# Shaping a minibinder for adenylyl-sulfate kinase

The starting design is an 84-residue minibinder with three helices, all of which touch its target, adenylyl-sulfate kinase.

Target sequence: MPSALLLTGGSGVGKTTTAQAIGGVLTGSGHTTGVLDLDAVAQFGGPKRPAPASGLRFSDHLRIDNLAAVWRTYRAAGADFLVVSGPVFSAELRAAYTAALPDCAVQVVRIVTAPALIEARTRTTRGPDWSLAAALAFAETHQPIEDFAVRNDGDVAETAAAILRLAGWPEG

Starting binder: HILSQEDLDALDQQASWAPSDEVKQFADQLASIAYYNFDKLTKKKIEIILDAIERFKKRPKNYSKSFLKAIDALAEELREKLAQ

In silico complex, binder last:
């Protein structure tokens, strides 16, 4: 059975960087692995067909559909592991992502990062009116949907290793 | 939902199609609150988010009318919840 990790957390916690690091460890150990940033496959604008009546954001429908499509391609190419980074704000979203990966053992991981490190990691993207308090309030506004949480203290290799160990995945 | 479908779509489109990471991230955060977690907000978080909305609106930028309308609609719902 293939296995998938869905890494989530607030802006600046290092979701995408950590997913890439996990992919590097698995690939370096001889495990065929796919990596996907859900936000990269939801950049879509202009006129569109009406969204289904679902209660989900249109962009989350794109994330869900593109996750399923990308995994089908990766699995056909021989991937046994998938590492995904993206937003998971509710139990409904977790269920939809899990349903998009019906043949995977799916685990959801929340990455938690100290406020000072969030501030440092966002320095190149924030504007003059950016607020650390707002960033933290947004990051803390979620439902309890993760299987486990991991602290990112600034060492991405240690964060990746901790996730692999807790997930019961190959550690390299 | 606490907002009209038009207002929800405006937040989500700005989150999905923005030339600036700053605008994209802020719109994404507002859309996620409006869609998924509005009823989970504490009064302290509402005060912080309302302040962020006001700071964001004061900057010179090319926001669409529909995005500004949606932000104003969300701020009004936040103020109503804060008063409860």
């Amino acid at each position: 059975m293939p296995s998938a990790l869905l890494l989530t957390g607030g802006s600046g916690v290092g979701k995408t960087t950590t997913a890439q690091a996990i992919g590097g460890v698995l690939t370096g150990s001889g495990h065929t692995t796919g990596v996907l940033d859900l936000d990269a496959v939801a950049q879509f604008g202009g006129p569109k067909r009406p969204a289904p009546a679902s209660g989900l954001r249109f962009s989350d429908h794109l994330r869900i559909d593109n996750l399923a499509a990308v995994w089908r391609t990766y699995r056909a190419a021989g991937a046994d592991f998938l590492v995904v980074s993206g937003p998971v704000f509710s139990a409904e979203l977790r269920a939809a992502y899990t349903a998009a990966l019906p043949d995977c053992a799916v685990q959801v991981v929340r990455i938690v990062t100290a406020p000072a490190l969030i501030e440092a990691r966002t320095r190149t993207t924030r504007g003059p009116d950016w607020s650390l308090a707002a960033a933290l309030a947004f990051a803390e506004t979620h439902q309890p949907i993760e299987d486990f949480a991991v602290r990112n203290d600034g060492d991405v290799a240690e964060t990746a290793a901790a996730i692999l160990r807790l997930a019961g995945w190959p550690e390299g | 939902h606490i907002l009209s479908q038009e207002d929800l779509d405006a937040l989500d489109q700005q989150a999905s199609w923005a030339p600036s990471d700053e605008v994209k991230q802020f719109a994404d955060q507002l859309a996620s609150i409006a869609y998924y977690n509005f009823d989970k907000l504490t009064k302290k978080k509402i005060e912080i988010i309302l302040d962020a909305i006001e700071r964001f609106k004061k900057r010179p930028k090319n926001y669409s009318k529909s995005f500004l309308k949606a932000i104003d609609a969300l701020a009004e719902e936040l103020r109503e919840k804060l008063a409860q």

The binder's first helix meets the target around R57 and S59. Its second runs from target T125 past F138 to F89, and its third lies along the target's D129 to E140 stretch. Every structure and outcome here comes from computation, with nothing measured at the bench. Each mutant is compared with the parent sequence, meaning the best design so far.

## K24L, Y36I, I48L and R55K

Binder Y36 nestles among target L56, R57, F89 and L93 and hydrogen-bonds to D60. Binder K24 grazes target D39, I48 rests on target A133 and A134, and R55 bonds to the target backbone at D129 and W130. Is predicted binding preserved when all four change?

No, it falls sharply. The binder cannot be placed reliably, so there are no new contacts to show which mutation is responsible.

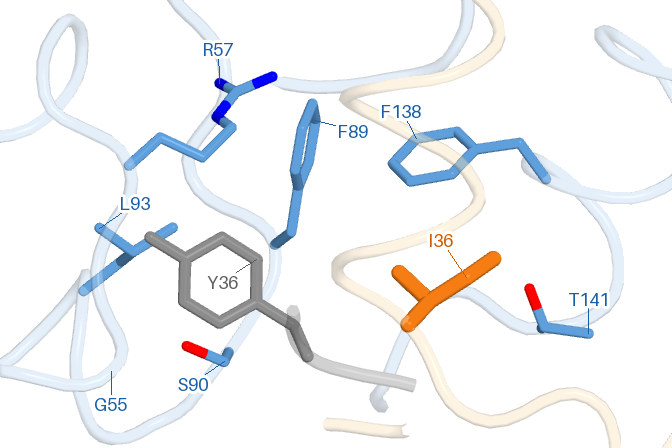
Y36I near target R57, F89 and L93, with the old side chain gray, the new one orange and target residues blue. Here and below, any dashes link polar atoms that lie close in one sampled model; the text goes by what most predictions agree on, which may be fewer bonds.

## S32E and Y36V

Binder S32 and Y36 both touch target F89. Do glutamate and valine here improve predicted recognition?

No, it worsens. The binder shifts, and although E32 still meets target F89, V36 only brushes target T141. Valine probably cannot replace tyrosine's broad ring and hydroxyl, though S32E may share the blame.

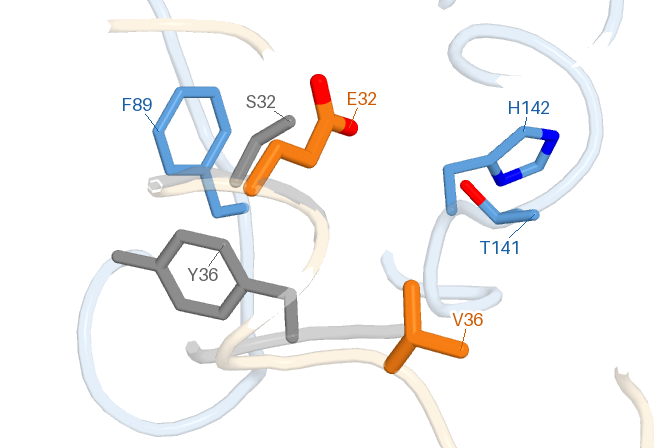
Y36V and S32E near target F89, T141 and H142, with the old binder overlaid on the new pose.

## Q25D

Binder Q25 hydrogen-bonds to target S11. Is modelled binding preserved, improved or reduced with aspartate?

It is preserved, and the parent sequence stays. D25 only skims target S11, R126 and W130, and gains and losses elsewhere may cancel out.

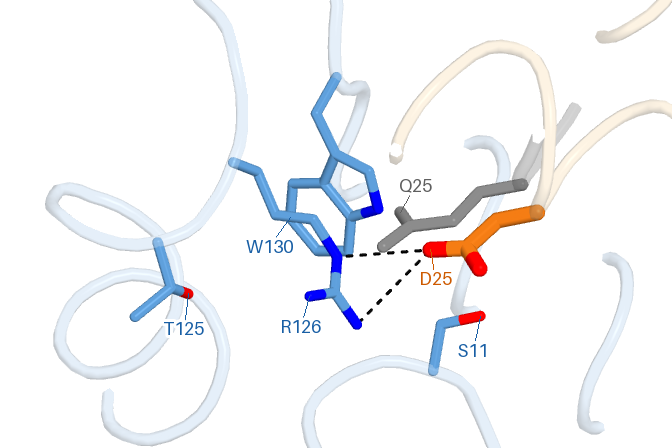
Q25D beside target S11, R126 and W130.

## W17F and Q29M

Binder W17 lies against target G45, and Q29 against target F138. Does predicted binding survive both replacements?

It survives and improves, making this mutant the parent sequence. F17 spreads across target Q43, F44 and G45, while M29 touches target A134 as well as F138. A smaller ring may fit the loop better, and methionine suits a nonpolar patch, but their contributions cannot be separated.

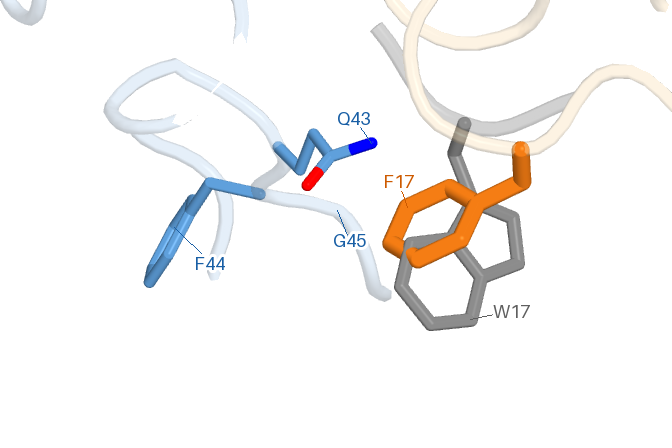
W17F beside target Q43, F44 and G45.

## S16F and R59N

Binder S16 hydrogen-bonds to the backbone of target A42, and binder R59 forms a salt bridge with target D129. Do these mutations confer better computed recognition?

No, it declines. F16 contacts target A42, Q43 and S59 but has no hydroxyl to offer, and N59 finds no lasting partner. Either lost polar interaction could explain the decline.

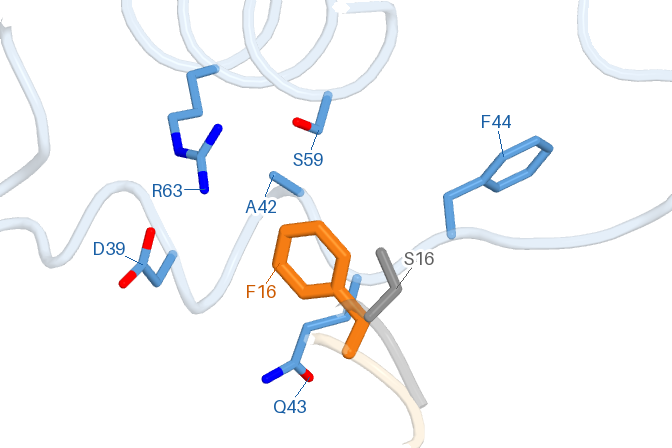
S16F near target A42, Q43 and S59.

## Q5K, Q13Y, S16F and F56L

Binder Q5 touches target P52, while Q13 and S16 bond to the target backbone at G46 and A42. Binder F56 has no stable contact. Does predicted binding hold, rise or fall?

It falls a long way. Y13 and F16 touch the target loop without those hydrogen bonds, K5 and L56 have no steady partners, and salt bridges to target R49 and D39 disappear. Two added rings may crowd this loop.

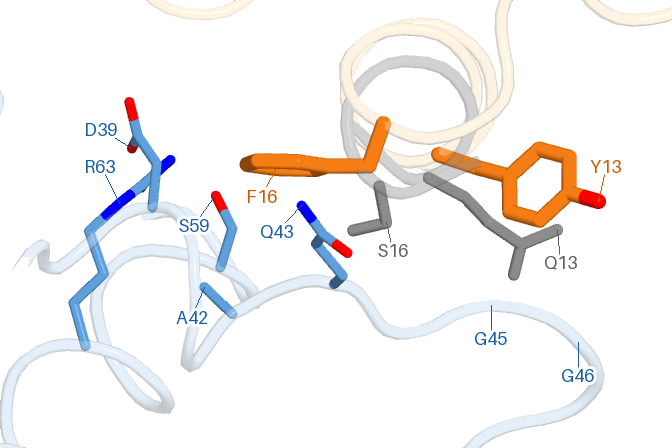
S16F and Q13Y near target A42, Q43, G45 and G46.

## Q25D alongside F17 and M29

In the current parent sequence, binder Q25 only grazes target S11 and W130. Is predicted binding preserved with aspartate this time?

It is preserved and improved, so Q25D is carried forward. D25 forms a salt bridge with target R126 and a hydrogen bond with W130, and binder D21 and E22 also settle against that arginine. The same mutation was neutral earlier, which suggests that F17, M29 or both position the helix to use the charge.

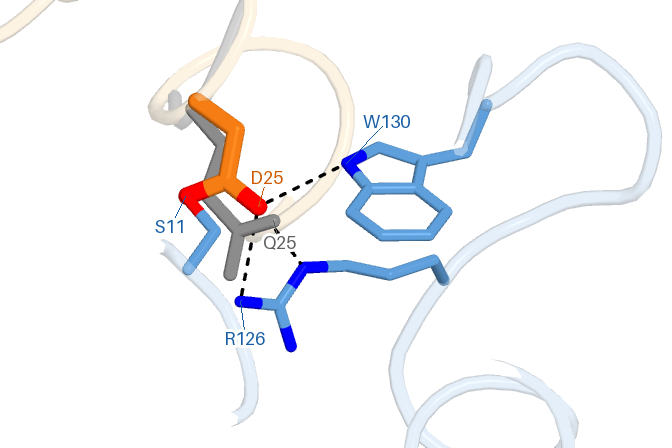
Q25D with target S11, R126 and W130.

## I48R and R55E

Binder I48 covers target A133, A134 and A137, while R55 contacts target P128 and D129. Do the new charges improve modelled recognition?

No, it worsens. R48 leaves the alanines for a salt bridge with target E140, and E55 loses steady contact. The bridge probably fails to repay the lost packing, and target D129 may repel the glutamate.

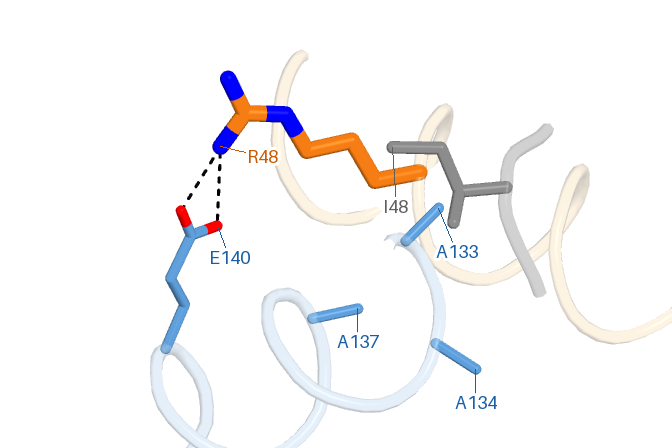
I48R near target A133, A134, A137 and E140.

## D21W and A31D

Binder D21 pairs with target R126, and A31 rests on target R57. Is binding expected to be preserved, improved or reduced?

Reduced. W21 lies against target T125 and R126 without a salt bridge. D31 gains a bridge to target R57, but binder D12 loses its own, so the two acids may be competing for one partner.

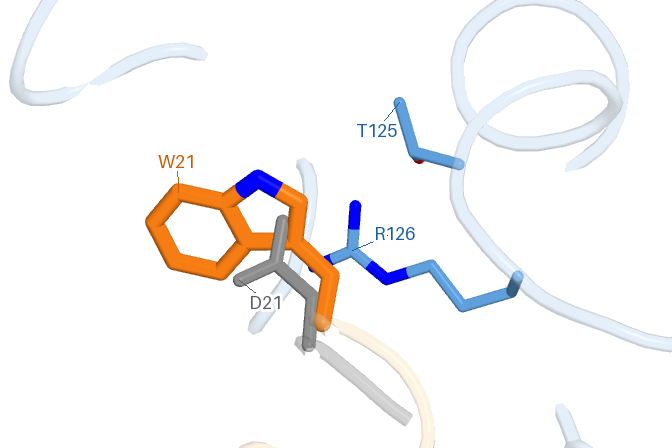
D21W beside target T125 and R126.

## A15Q, E22F, K45Y and A52D

Binder E22 bonds to the target backbone at G127 and W130, and K45 pairs with target E140. Binder A15 lightly touches target R57, as A52 does target S131 and A134. Is predicted binding preserved in this mutant?

No, it is greatly reduced. F22 retains only target W130, and Y45 trades its salt bridge for a hydrogen bond. Q15 remains peripheral, while D52 presses on target S131 and A134. Losing glutamate's hold on the loop is one plausible cause among several.

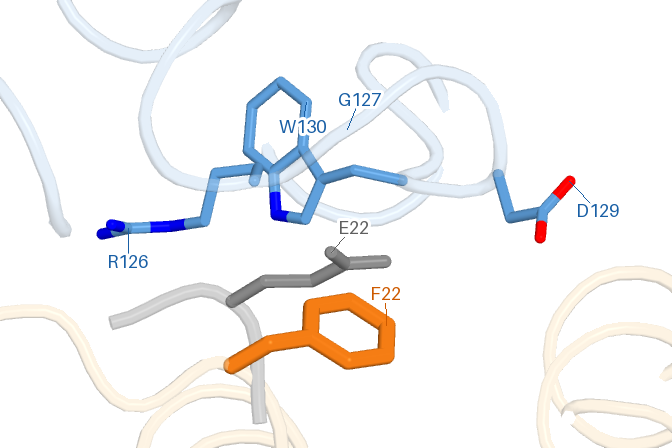
E22F near target R126, G127, D129 and W130.

## D25Y, S32D, K40H and K45T

Binder D25 and K45 bridge to target R126 and E140, respectively. Binder S32 hydrogen-bonds to target R57, and K40 skims target T141 and Q143. Do these mutations improve computed recognition?

No, it drops. Y25 and T45 lose both bridges, which apparently outweighs D32 pairing with target R57 and H40 leaning on target Q143.

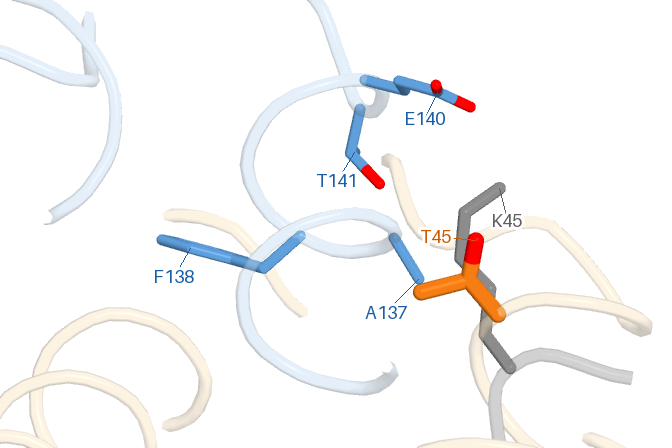
K45T near target A137 and E140.

## A31V, K40M, F56Q and R59N

Binder A31 touches target R57, K40 grazes target T141 and Q143, F56 lacks a steady partner, and R59 pairs with target D129. Is predicted binding preserved, improved or reduced after all four change?

Improved, and all four enter the parent sequence. V31 stays on target R57, M40 lies along target T141 and H142, and Q56 and N59 both hydrogen-bond to target D129. Added packing and a new backbone bond may compensate for the lost salt bridge, though no mutation can be credited alone.

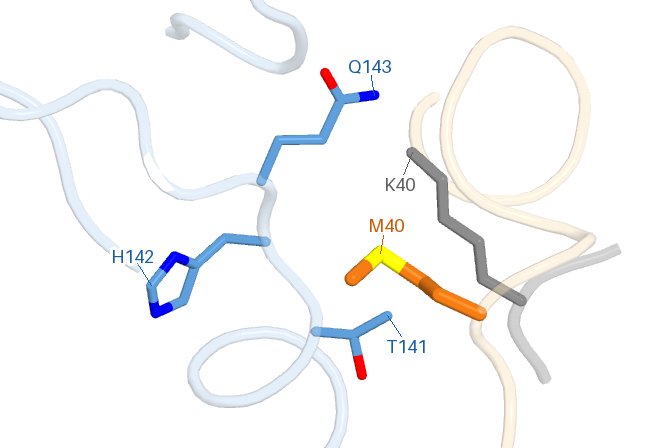
K40M beside target T141, H142 and Q143.

## D25E, M29R, V31A and M40L

Binder D25 pairs with target R126, M29 covers target A134 and F138, V31 meets target R57, and M40 meets target T141 and H142. Does modelled binding hold up?

No, it weakens, and the binder shifts. E25 bonds to target S11 without the R126 bridge, R29 moves to target L136 and E140, A31 nearly loses contact, and L40 touches target T141 and Q143. Arginine may suit the nonpolar patch poorly, and glutamate may be too long to stand in for aspartate.

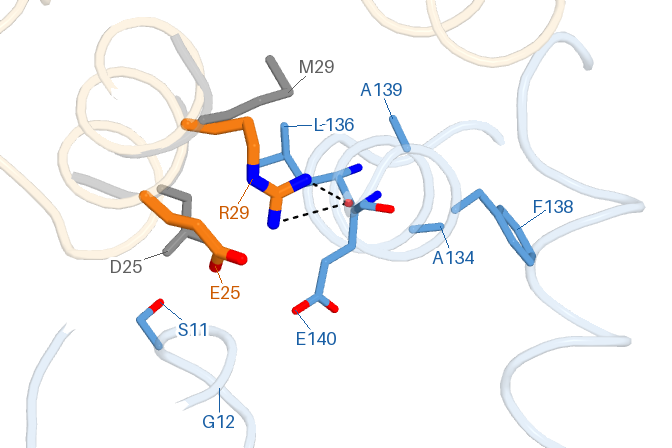
D25E and M29R near target S11, L136, F138 and E140.

## D12Q and D25Q

Binder D12 bridges to target R49 and R57 and bonds to the target backbone at F58 and S59. Binder D25 pairs with target R126. Do neutral amides improve predicted recognition?

No, it becomes much worse. Q12 keeps contact with target R57 and S59, and Q25 with target S11, but those bridges and backbone bonds vanish. Short acids probably suit these basic sites, although the cost cannot be divided between them.

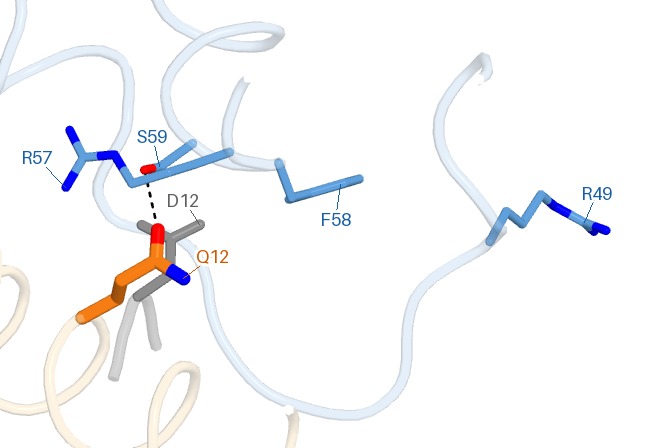
D12Q among target R49, R57, F58 and S59.

## Q5K, M29V, M40Y and R55E

Binder Q5 brushes target P52, M29 covers target A134 and F138, M40 meets target T141 and H142, and R55 lies along target D129 to S131. Does computed binding hold, rise or fall?

It holds about level, and the parent sequence stays. The binder shifts, placing V29 on target L136, Y40 on target Q143 and E55 on target W130, with K5 still marginal. New packing may offset the lost bridge between binder D21 and target R126.

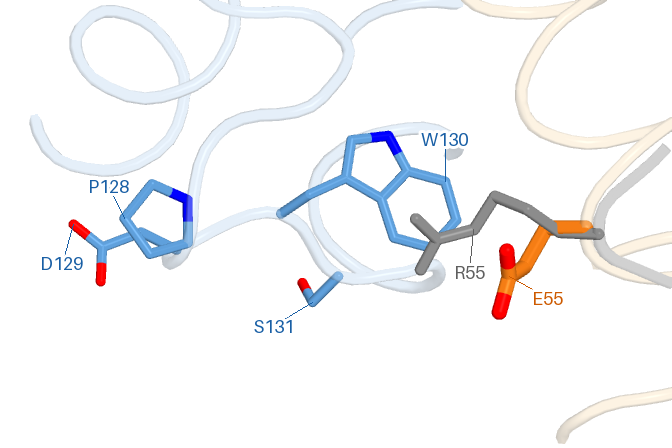
R55E near target P128, D129, W130 and S131.

## Q56I

Binder Q56 hydrogen-bonds to the backbone of target D129. Is predicted binding preserved with isoleucine?

Yes, essentially, though the mutation is not kept. I56 makes no lasting contact, while binder F26 gains contacts with target W130 and S131. The hydrogen bond seems dispensable here.

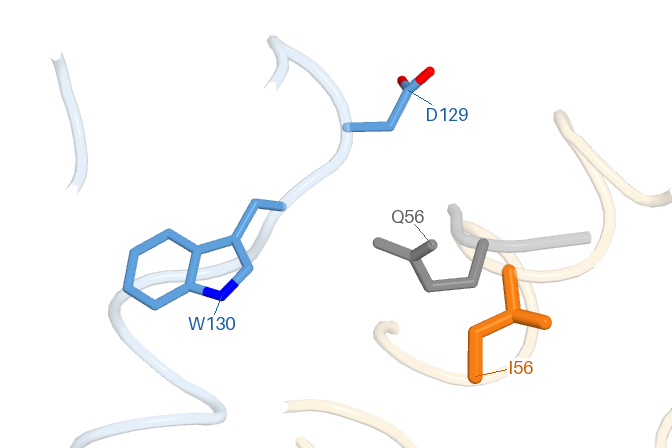
Q56I near target D129 and W130.

## M29V, I48R, R55A and Q56M

Binder M29 and I48 share target A134, while R55 and Q56 bond to the target backbone at W130 and D129. Does replacing them improve modelled recognition?

No, it is about unchanged, and the parent sequence stays. In a shifted pose, V29 meets target L136, R48 reaches target T122, R123 and F138, A55 touches target R126 and W130, and M56 finds target L132. Both M29V mutants shift toward target L136, hinting at an alternative fit that tolerates changes in the third helix.

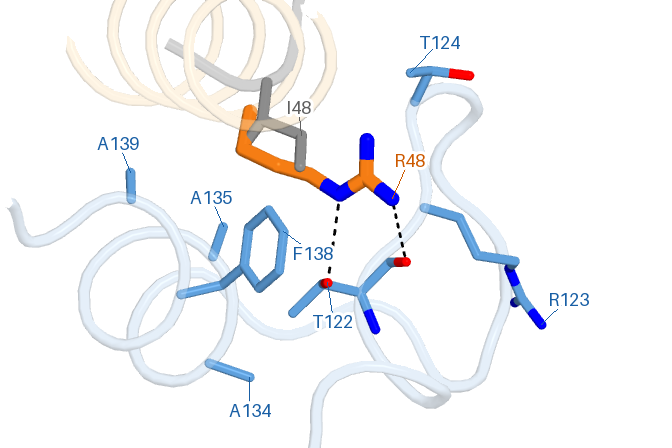
I48R near target T122, R123 and F138.

## What this target wants from a binder

The best design overall carries W17F, Q25D, Q29M, A31V, K40M, F56Q and R59N. It is predicted to bind far better than the start, with a confidently modelled interface.

Final binder: HILSQEDLDALDQQASFAPSDEVKDFADMLVSIAYYNFDMLTKKKIEIILDAIERQKKNPKNYSKSFLKAIDALAEELREKLAQ

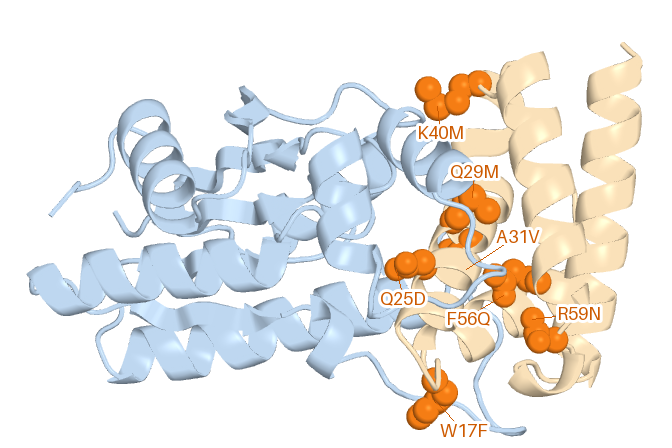
The final complex, with the target pale blue, the binder pale orange and side chains that differ from the start as orange spheres.

The predictions favor acids facing the target's arginines: binder D12 for target R49 and R57, and binder D21 and D25 for target R126. They also favor polar side chains that can bond to target loop backbones, such as binder Q13 and E22.

For packing, they favor binder Y36 between target R57 and F89, where it also bonds to target D60, and binder F17 on the target's Q43 to G45 loop. Nonpolar M29 and I48 on the binder suit the patch around target A134, with binder V31 and M40 adding contact nearby. Binder position 56 is more forgiving, and positions 29, 48 and 55 can vary when the pose adjusts.

The predictions disfavor shrinking binder Y36, putting rings at binder positions 13, 16, 21 or 22, and giving up established salt bridges to make new ones. Most of these preferences come from grouped mutations, so each is best judged together with its neighbours.